# Shaping a minibinder for a YCII-related domain

The target is a YCII-related domain-containing protein. Its binding site combines a methionine-rich helix with neighbouring strands and loops, forming a hydrophobic patch edged by charged residues.

Target sequence: MRYMLILHADEVAGAAIPPEQMKAAMDQMGAYAQALEKAGAFIATEALDFAAKGSLVSVRDGETQVQDGPFVESREQFGGYFIIEAANEDEARQWAARCPAAFWGTIEVRRIRDRSEY

Starting 68-residue binder: MSRSELLRAVKRAHREGDDDAAEEVIREYIAENPEDRNKILYWFLYFAVLLSEERRDRLFEIIEKALS

Predicted starting complex, target first:
Amino acid sequence: MRYMLILHADEVAGAAIPPEQMKAAMDQMGAYAQALEKAGAFIATEALDFAAKGSLVSVRDGETQVQDGPFVESREQFGGYFIIEAANEDEARQWAARCPAAFWGTIEVRRIRDRSEY
Amino acid sequence: MSRSELLRAVKRAHREGDDDAAEEVIREYIAENPEDRNKILYWFLYFAVLLSEERRDRLFEIIEKALS
């Protein structure tokens, strides 16, 4: 089964990390991705721009509405993800707990519906 | 220069092994956007996820040199 690990991070807290601690975090994230690959669990990862630099678009009564992000008022904002292969949600949660980003943010674990479920 | 343009330019220079070009682009960005100085390492954290250890070390040194 595929799971999306949705990384919610605090931009202010992230920017405050000292350089040496940031280097350790970079190395830990690299090692984490390698562990996923070795287990055959890695599918994809991407990082997003900060939520405040994003746009929110909706259409109401035929009118396009555009405003700056974030979508919600929150200390932690969606900033990146992993897509992984896991046998069940418990295994996906174990992977999420091993992610270094879980220590400076929150990881939301969501199952990706299989195409046969549509 | 936008954040997206910075990231693309640094990633390109880094892949080509042109450390001086990568450092210069970061310095130019900071000169135009001094408020982002402390965010630079954080922005490259996710780019570093897919790099080898050697490439991560070199990227960190380039960024630290540009910030000094």

All structures and binding outcomes here are computed predictions, with no measurements behind them. Each step alters the working design, the best binder so far, and is compared with it. Target residues are marked as such; all others belong to the binder.

## Step 1

Q: What is the expected binding outcome of Y42F+D57Q?

A: Probably unchanged binding, so neither substitution is kept. On helix 3, F42 retains target G14 and M22 and adds target A9, D10, E11 and W104. On helix 4, Q57 trades a salt bridge to target K23 for a hydrogen bond and removes a like charge near target D27. Gains and losses may cancel.

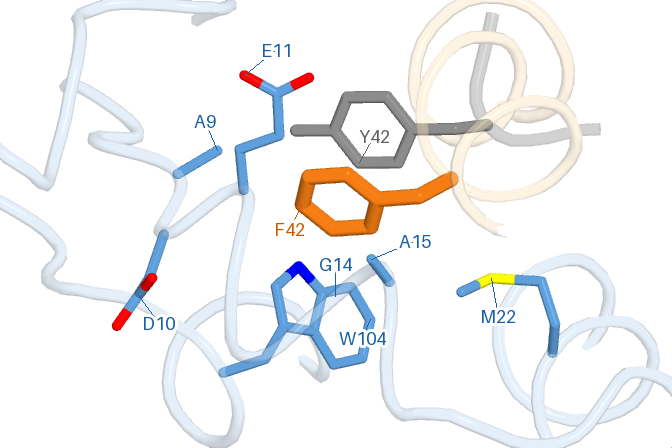
Y42F near target E11, G14, M22 and W104, with the old side chain gray, the new orange and target residues blue. In every panel, a dashed line is a polar contact in that particular model; the description keeps to bonds found in a majority of the models.

## Step 2

Q: Is Y46M+V49A affinity-enhancing, affinity-reducing or affinity-neutral?

A: Strongly affinity-enhancing, by prediction, and both substitutions are kept. These helix 3 side chains shrink but still meet target M29. Position 46 gives up target L7, and position 49 target F82. Less bulk may let the helix sit more comfortably, though neither change can be credited alone.

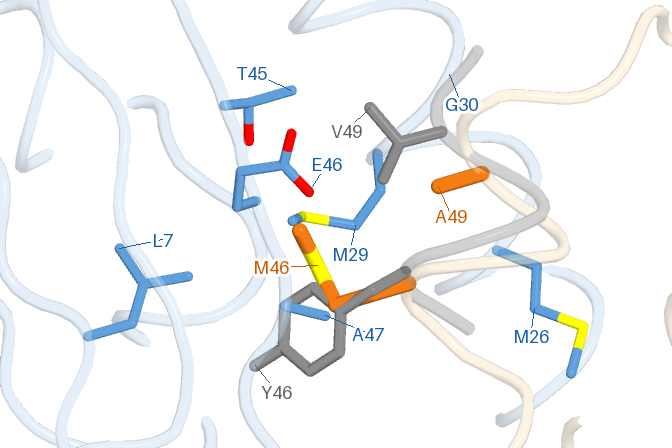
Y46M+V49A near target L7, M29 and A47.

## Step 3

Q: Does L6F+F60Y+E64M do anything to binding at all?

A: Yes, it is predicted to strengthen it, and all three carry forward. Position 6, on helix 1, makes no lasting target contact. On helix 4, Y60 still lies against target P19 and K23, and M64 against target P19. These unchanged partners do not explain the gain.

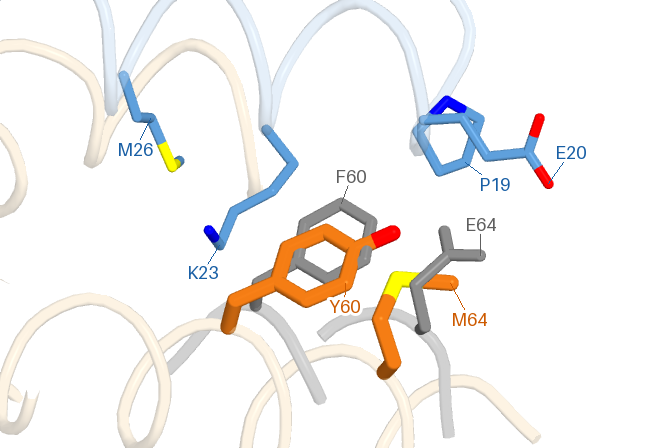
F60Y+E64M beside target P19 and K23.

## Step 4

Q: How does R3S+W43Y+Y60D fare compared with the working design?

A: It fares far worse in the prediction and is dropped. On helix 1, S3 loses the salt bridge to target D49. On helix 3, position 43 moves from target F50 to target A47. D60 loses the ring that covered target P19, and the whole binder shifts. Any of these changes could contribute.

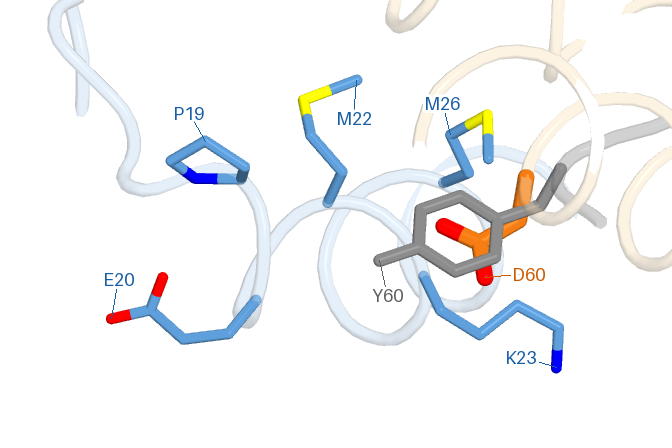
Y60D near target P19, K23 and M26.

## Step 5

Q: Does R56K leave affinity intact?

A: No, predicted affinity drops sharply, so R56 stays on helix 4. Lysine retains the packing against target M26 and the salt bridge to target D27, but brings its positive charge near target K23. Repulsion there may explain why such a conservative swap costs so much.

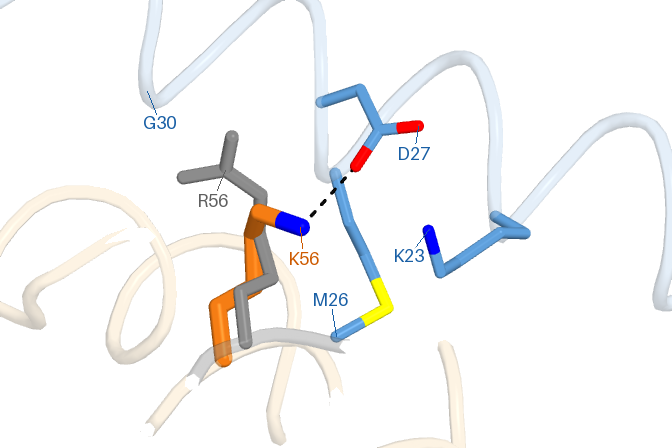
R56K beside target K23, M26 and D27.

## Step 6

Q: Is binding preserved in the W43T+L45V+A49V variant?

A: No, modelled binding is reduced, and the set is discarded. T43 only grazes target F50. On the same helix, V45 keeps target M22 and M26 but loses target A25 and W104, while V49 regains target F82. Thinner packing at 43 and 45 is one plausible cause.

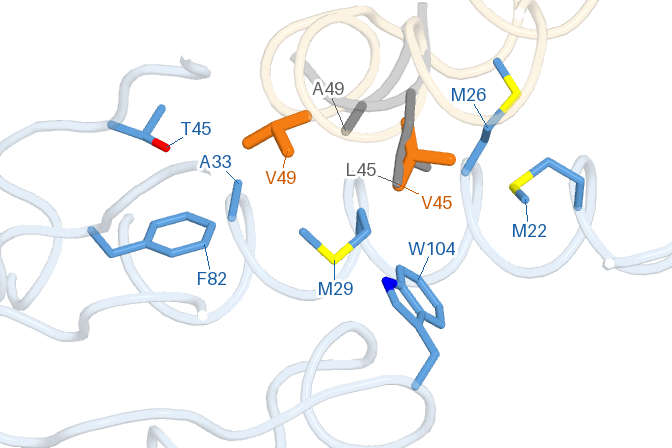
L45V+A49V among target M22, M26, M29, F82 and W104.

## Step 7

Q: What binding outcome is expected from E16A+R56I?

A: Probably unchanged binding, and the working design stands. Position 16, on helix 1, has no steady target partner. I56 keeps target M26 but loses the salt bridge to target D27, suggesting that this bridge is dispensable, at least alongside E16A.

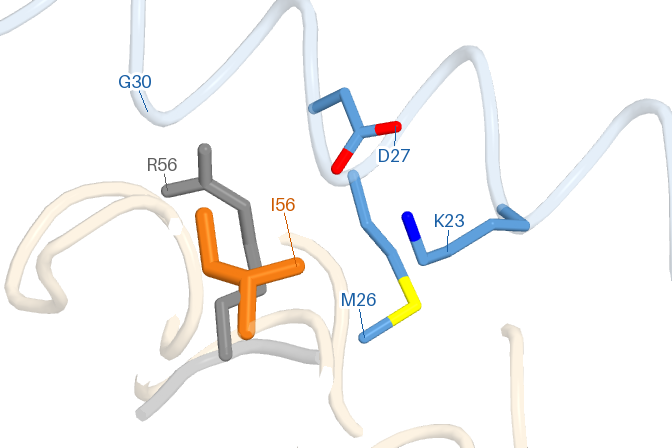
R56I beside target M26 and D27.

## Step 8

Q: Which category fits M46F+R56E: affinity-enhancing, affinity-reducing or affinity-neutral?

A: Strongly affinity-reducing, as computed, so neither is adopted. F46 spreads further over the strands, adding target L7, E46 and G80. E56 pairs with target K23 but puts a negative charge beside target D27, formerly the arginine's partner. That repulsion is a suspect, although this step cannot separate the substitutions.

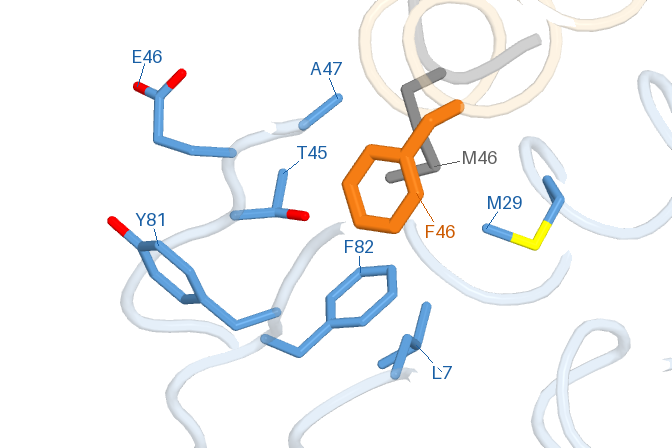
M46F near target L7, M29, A47 and F82.

## Step 9

Q: Does F44V affect binding at all?

A: Not really, it is predicted to be neutral, and F44 stays. Either side chain merely brushes target M26, so this helix 3 position seems to contribute little directly.

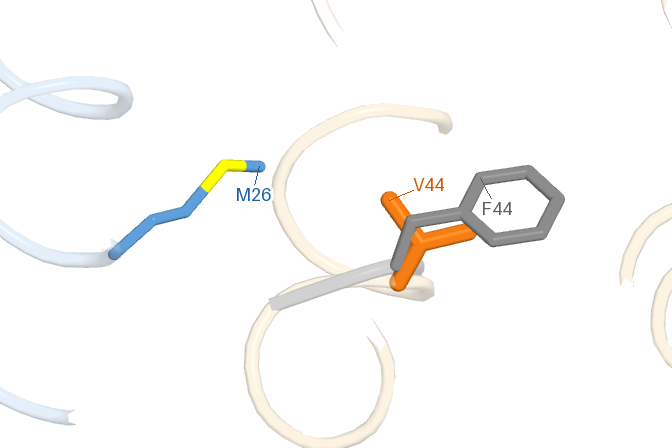
F44V near target M26.

## Step 10

Q: How does N38Q+A49V compare with the working design?

A: It is predicted to fare worse and is set aside. Position 38, on helix 3, hardly reaches target A15 either way. V49 adds target F82 to its contact with target M29. Valine here again accompanies a loss, hinting that its branched side chain fits less well than alanine.

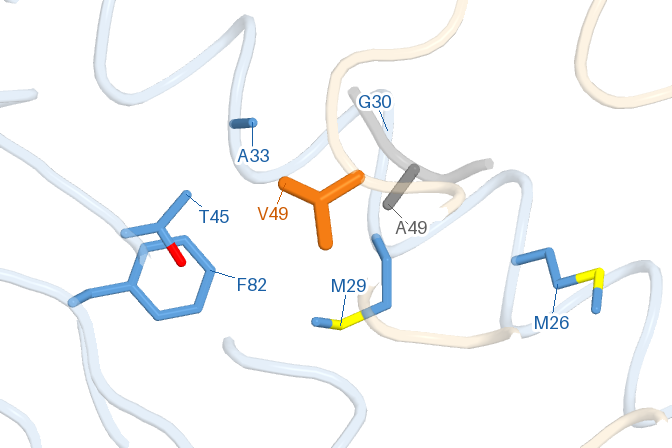
A49V near target M29 and F82.

## Step 11

Q: Is affinity left intact by L45S+R56E?

A: No, computed affinity falls steeply, and both are rejected. Small, polar S45 loses target A25 and W104, probably leaving hydrophobic surface poorly covered. E56 again bridges to target K23 while sitting near the like-charged target D27. Both substitutions may hurt.

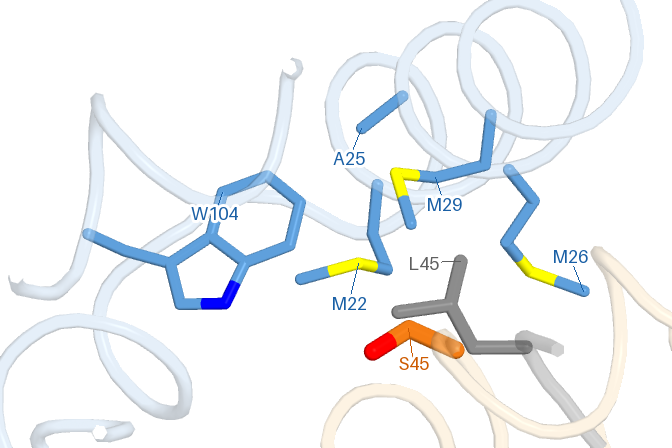
L45S among target M22, A25, M26 and W104.

## Step 12

Q: Is binding preserved with M46F alone?

A: Yes, predicted binding is essentially preserved, but without a gain M46 stays. The ring keeps target T45, A47 and F82 and exchanges target M29 for target E46. This points to R56E, or its combination with F46, as the problem in step 8.

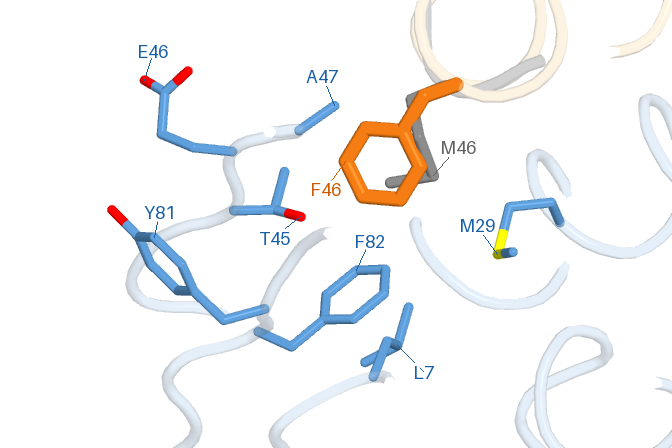
M46F beside target T45, E46, A47 and F82.

## Step 13

Q: What is the expected outcome of F44M+A49F+M64I?

A: Probably greatly diminished binding, so none is kept. M44 has no stable target contact, and I64 nearly lets go of target P19. F49 sets a large ring against target M29 and F82, while E53 comes near the like-charged target D27. Crowding at 49 is plausible but not isolated.

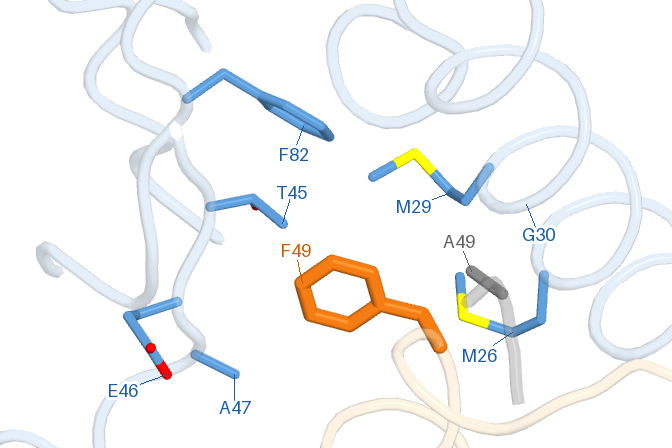
A49F near target M29, T45 and F82.

## Step 14

Q: Would you class M46L+A49S+R56Y as affinity-enhancing, affinity-reducing or affinity-neutral?

A: Strongly affinity-reducing in the prediction, and the working design stands. Previously M46 and A49 met target M29, and R56 paired with target D27. The variant cannot be placed reliably on the target, so there are no new contacts to explain the loss.

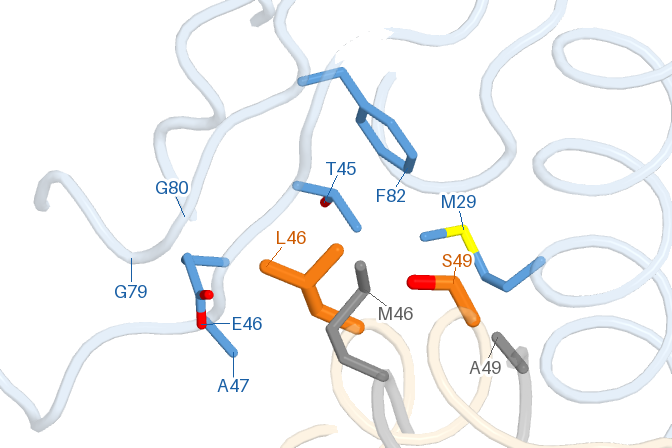
M46L+A49S with target M29, T45, A47 and F82.

## Step 15

Q: Does L41W do anything to binding?

A: Yes, it greatly weakens modelled binding, so L41 stays on helix 3. Tryptophan meets the same target residues, P19, M22 and M26, but M64 loses target P19 and R3 changes salt-bridge partner. The larger ring may disturb the surrounding fit.

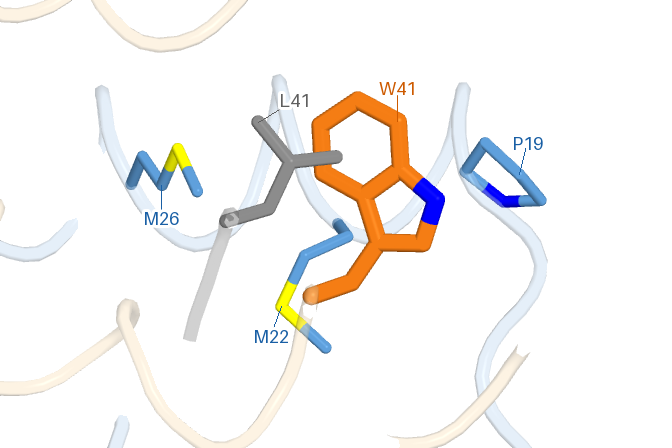
L41W beside target P19, M22 and M26.

## Step 16

Q: How does F47D fare relative to the working design?

A: It is predicted to fare better and is adopted. On helix 3, F47 has no steady target contact, and D47 only skims target A47, so the benefit is probably indirect. Helix 1 engages differently: R3 switches from target D49 to target E11, S4 hydrogen-bonds to target D49, and binder L7 rests on target F50. The R3 switch also occurs in poorer variants, so it is no explanation by itself.

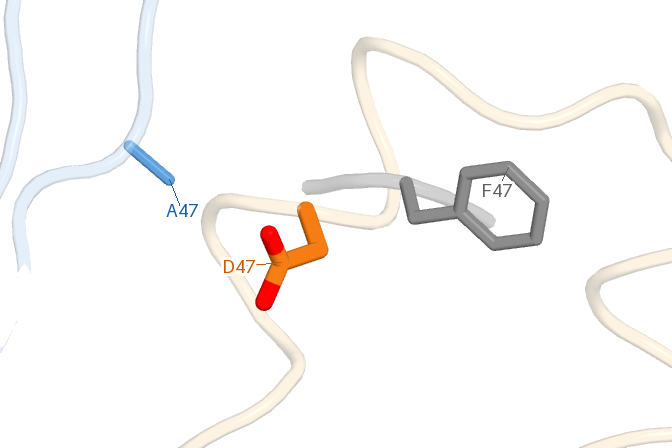
F47D near target A47.

## Step 17

Q: Does S2D+L45F leave affinity as it is?

A: No, predicted affinity increases, and both join the working design. In the N-terminal loop, D2 turns a glancing contact with target K53 into a salt bridge. F45 keeps all of leucine's partners and also reaches target P100 and A101. Charge pairing and fuller hydrophobic packing may both help.

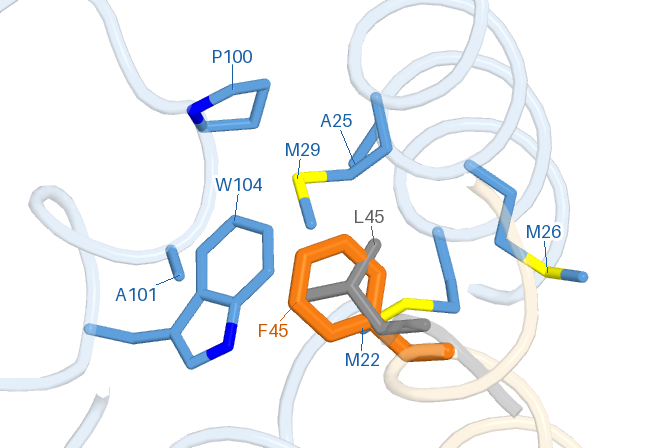
L45F among target M22, M26, M29, P100, A101 and W104.

## Step 18

Q: Is binding preserved when L41W is made in this working design?

A: No, it is expected to be reduced, and L41 remains. W41 holds target P19 and M22 but loses target M26. A loss in two backgrounds suggests that tryptophan is too bulky here.

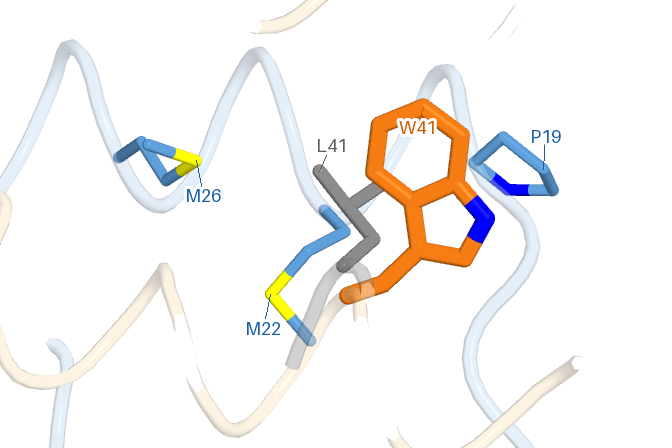
L41W near target P19, M22 and M26.

## Step 19

Q: What binding outcome should we expect from Y42H+M46I?

A: Probably unchanged binding, so neither is kept. H42 loses target E11 but gains a hydrogen bond to target W104. I46 retains target L7 and G79, exchanging target A9 for target A47 and G80. Both positions appear to tolerate some variety.

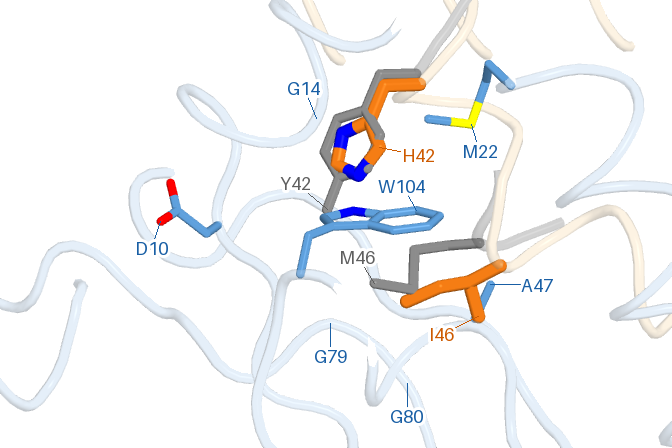
Y42H+M46I near target G14, M22, A47, G79 and W104.

## The resulting design

The best design comes from step 17. It carries S2D+L6F+L45F+Y46M+F47D+V49A+F60Y+E64M and is predicted to bind far better than the start, with a confidently modelled interface.

Final sequence: MDRSEFLRAVKRAHREGDDDAAEEVIREYIAENPEDRNKILYWFFMDAALLSEERRDRLYEIIMKALS

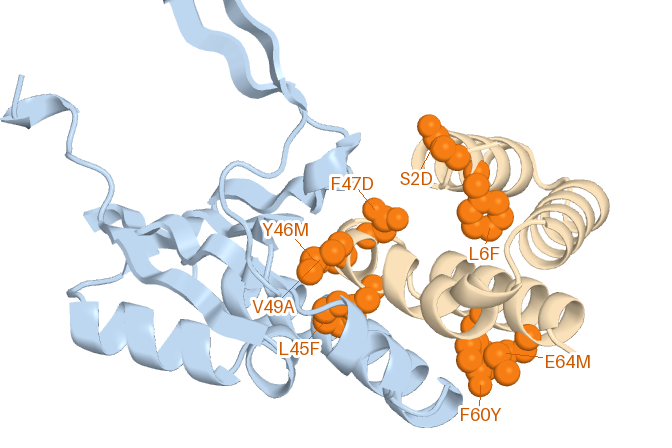
The final complex, with the target pale blue, the binder pale orange and side chains changed from the start as orange spheres.

## What this target wants

The predictions favor a hydrophobic face on helix 3 with carefully placed bulk. That means leucine at 41 against target P19, M22 and M26, and a large nonpolar residue at 45, where phenylalanine reaches target P100, A101 and W104. Position 42 accepts several rings, and 46 accepts methionine, phenylalanine or isoleucine against the strands. The better designs keep W43 on target F50 and alanine at 49, though neither position is tested alone. Aspartate is favored over phenylalanine at 47 despite little direct contact.

At the rim, the favored design pairs D2 with target K53, R3 and K39 with target E11, R56 with target D27, and D57 with target K23. Y60 and M64 cover target P19.

The predictions argue against tryptophan at 41 and lysine at 56. Less directly, from combined substitutions, they also disfavor glutamate at 56, small residues at 45, and valine or phenylalanine at 49.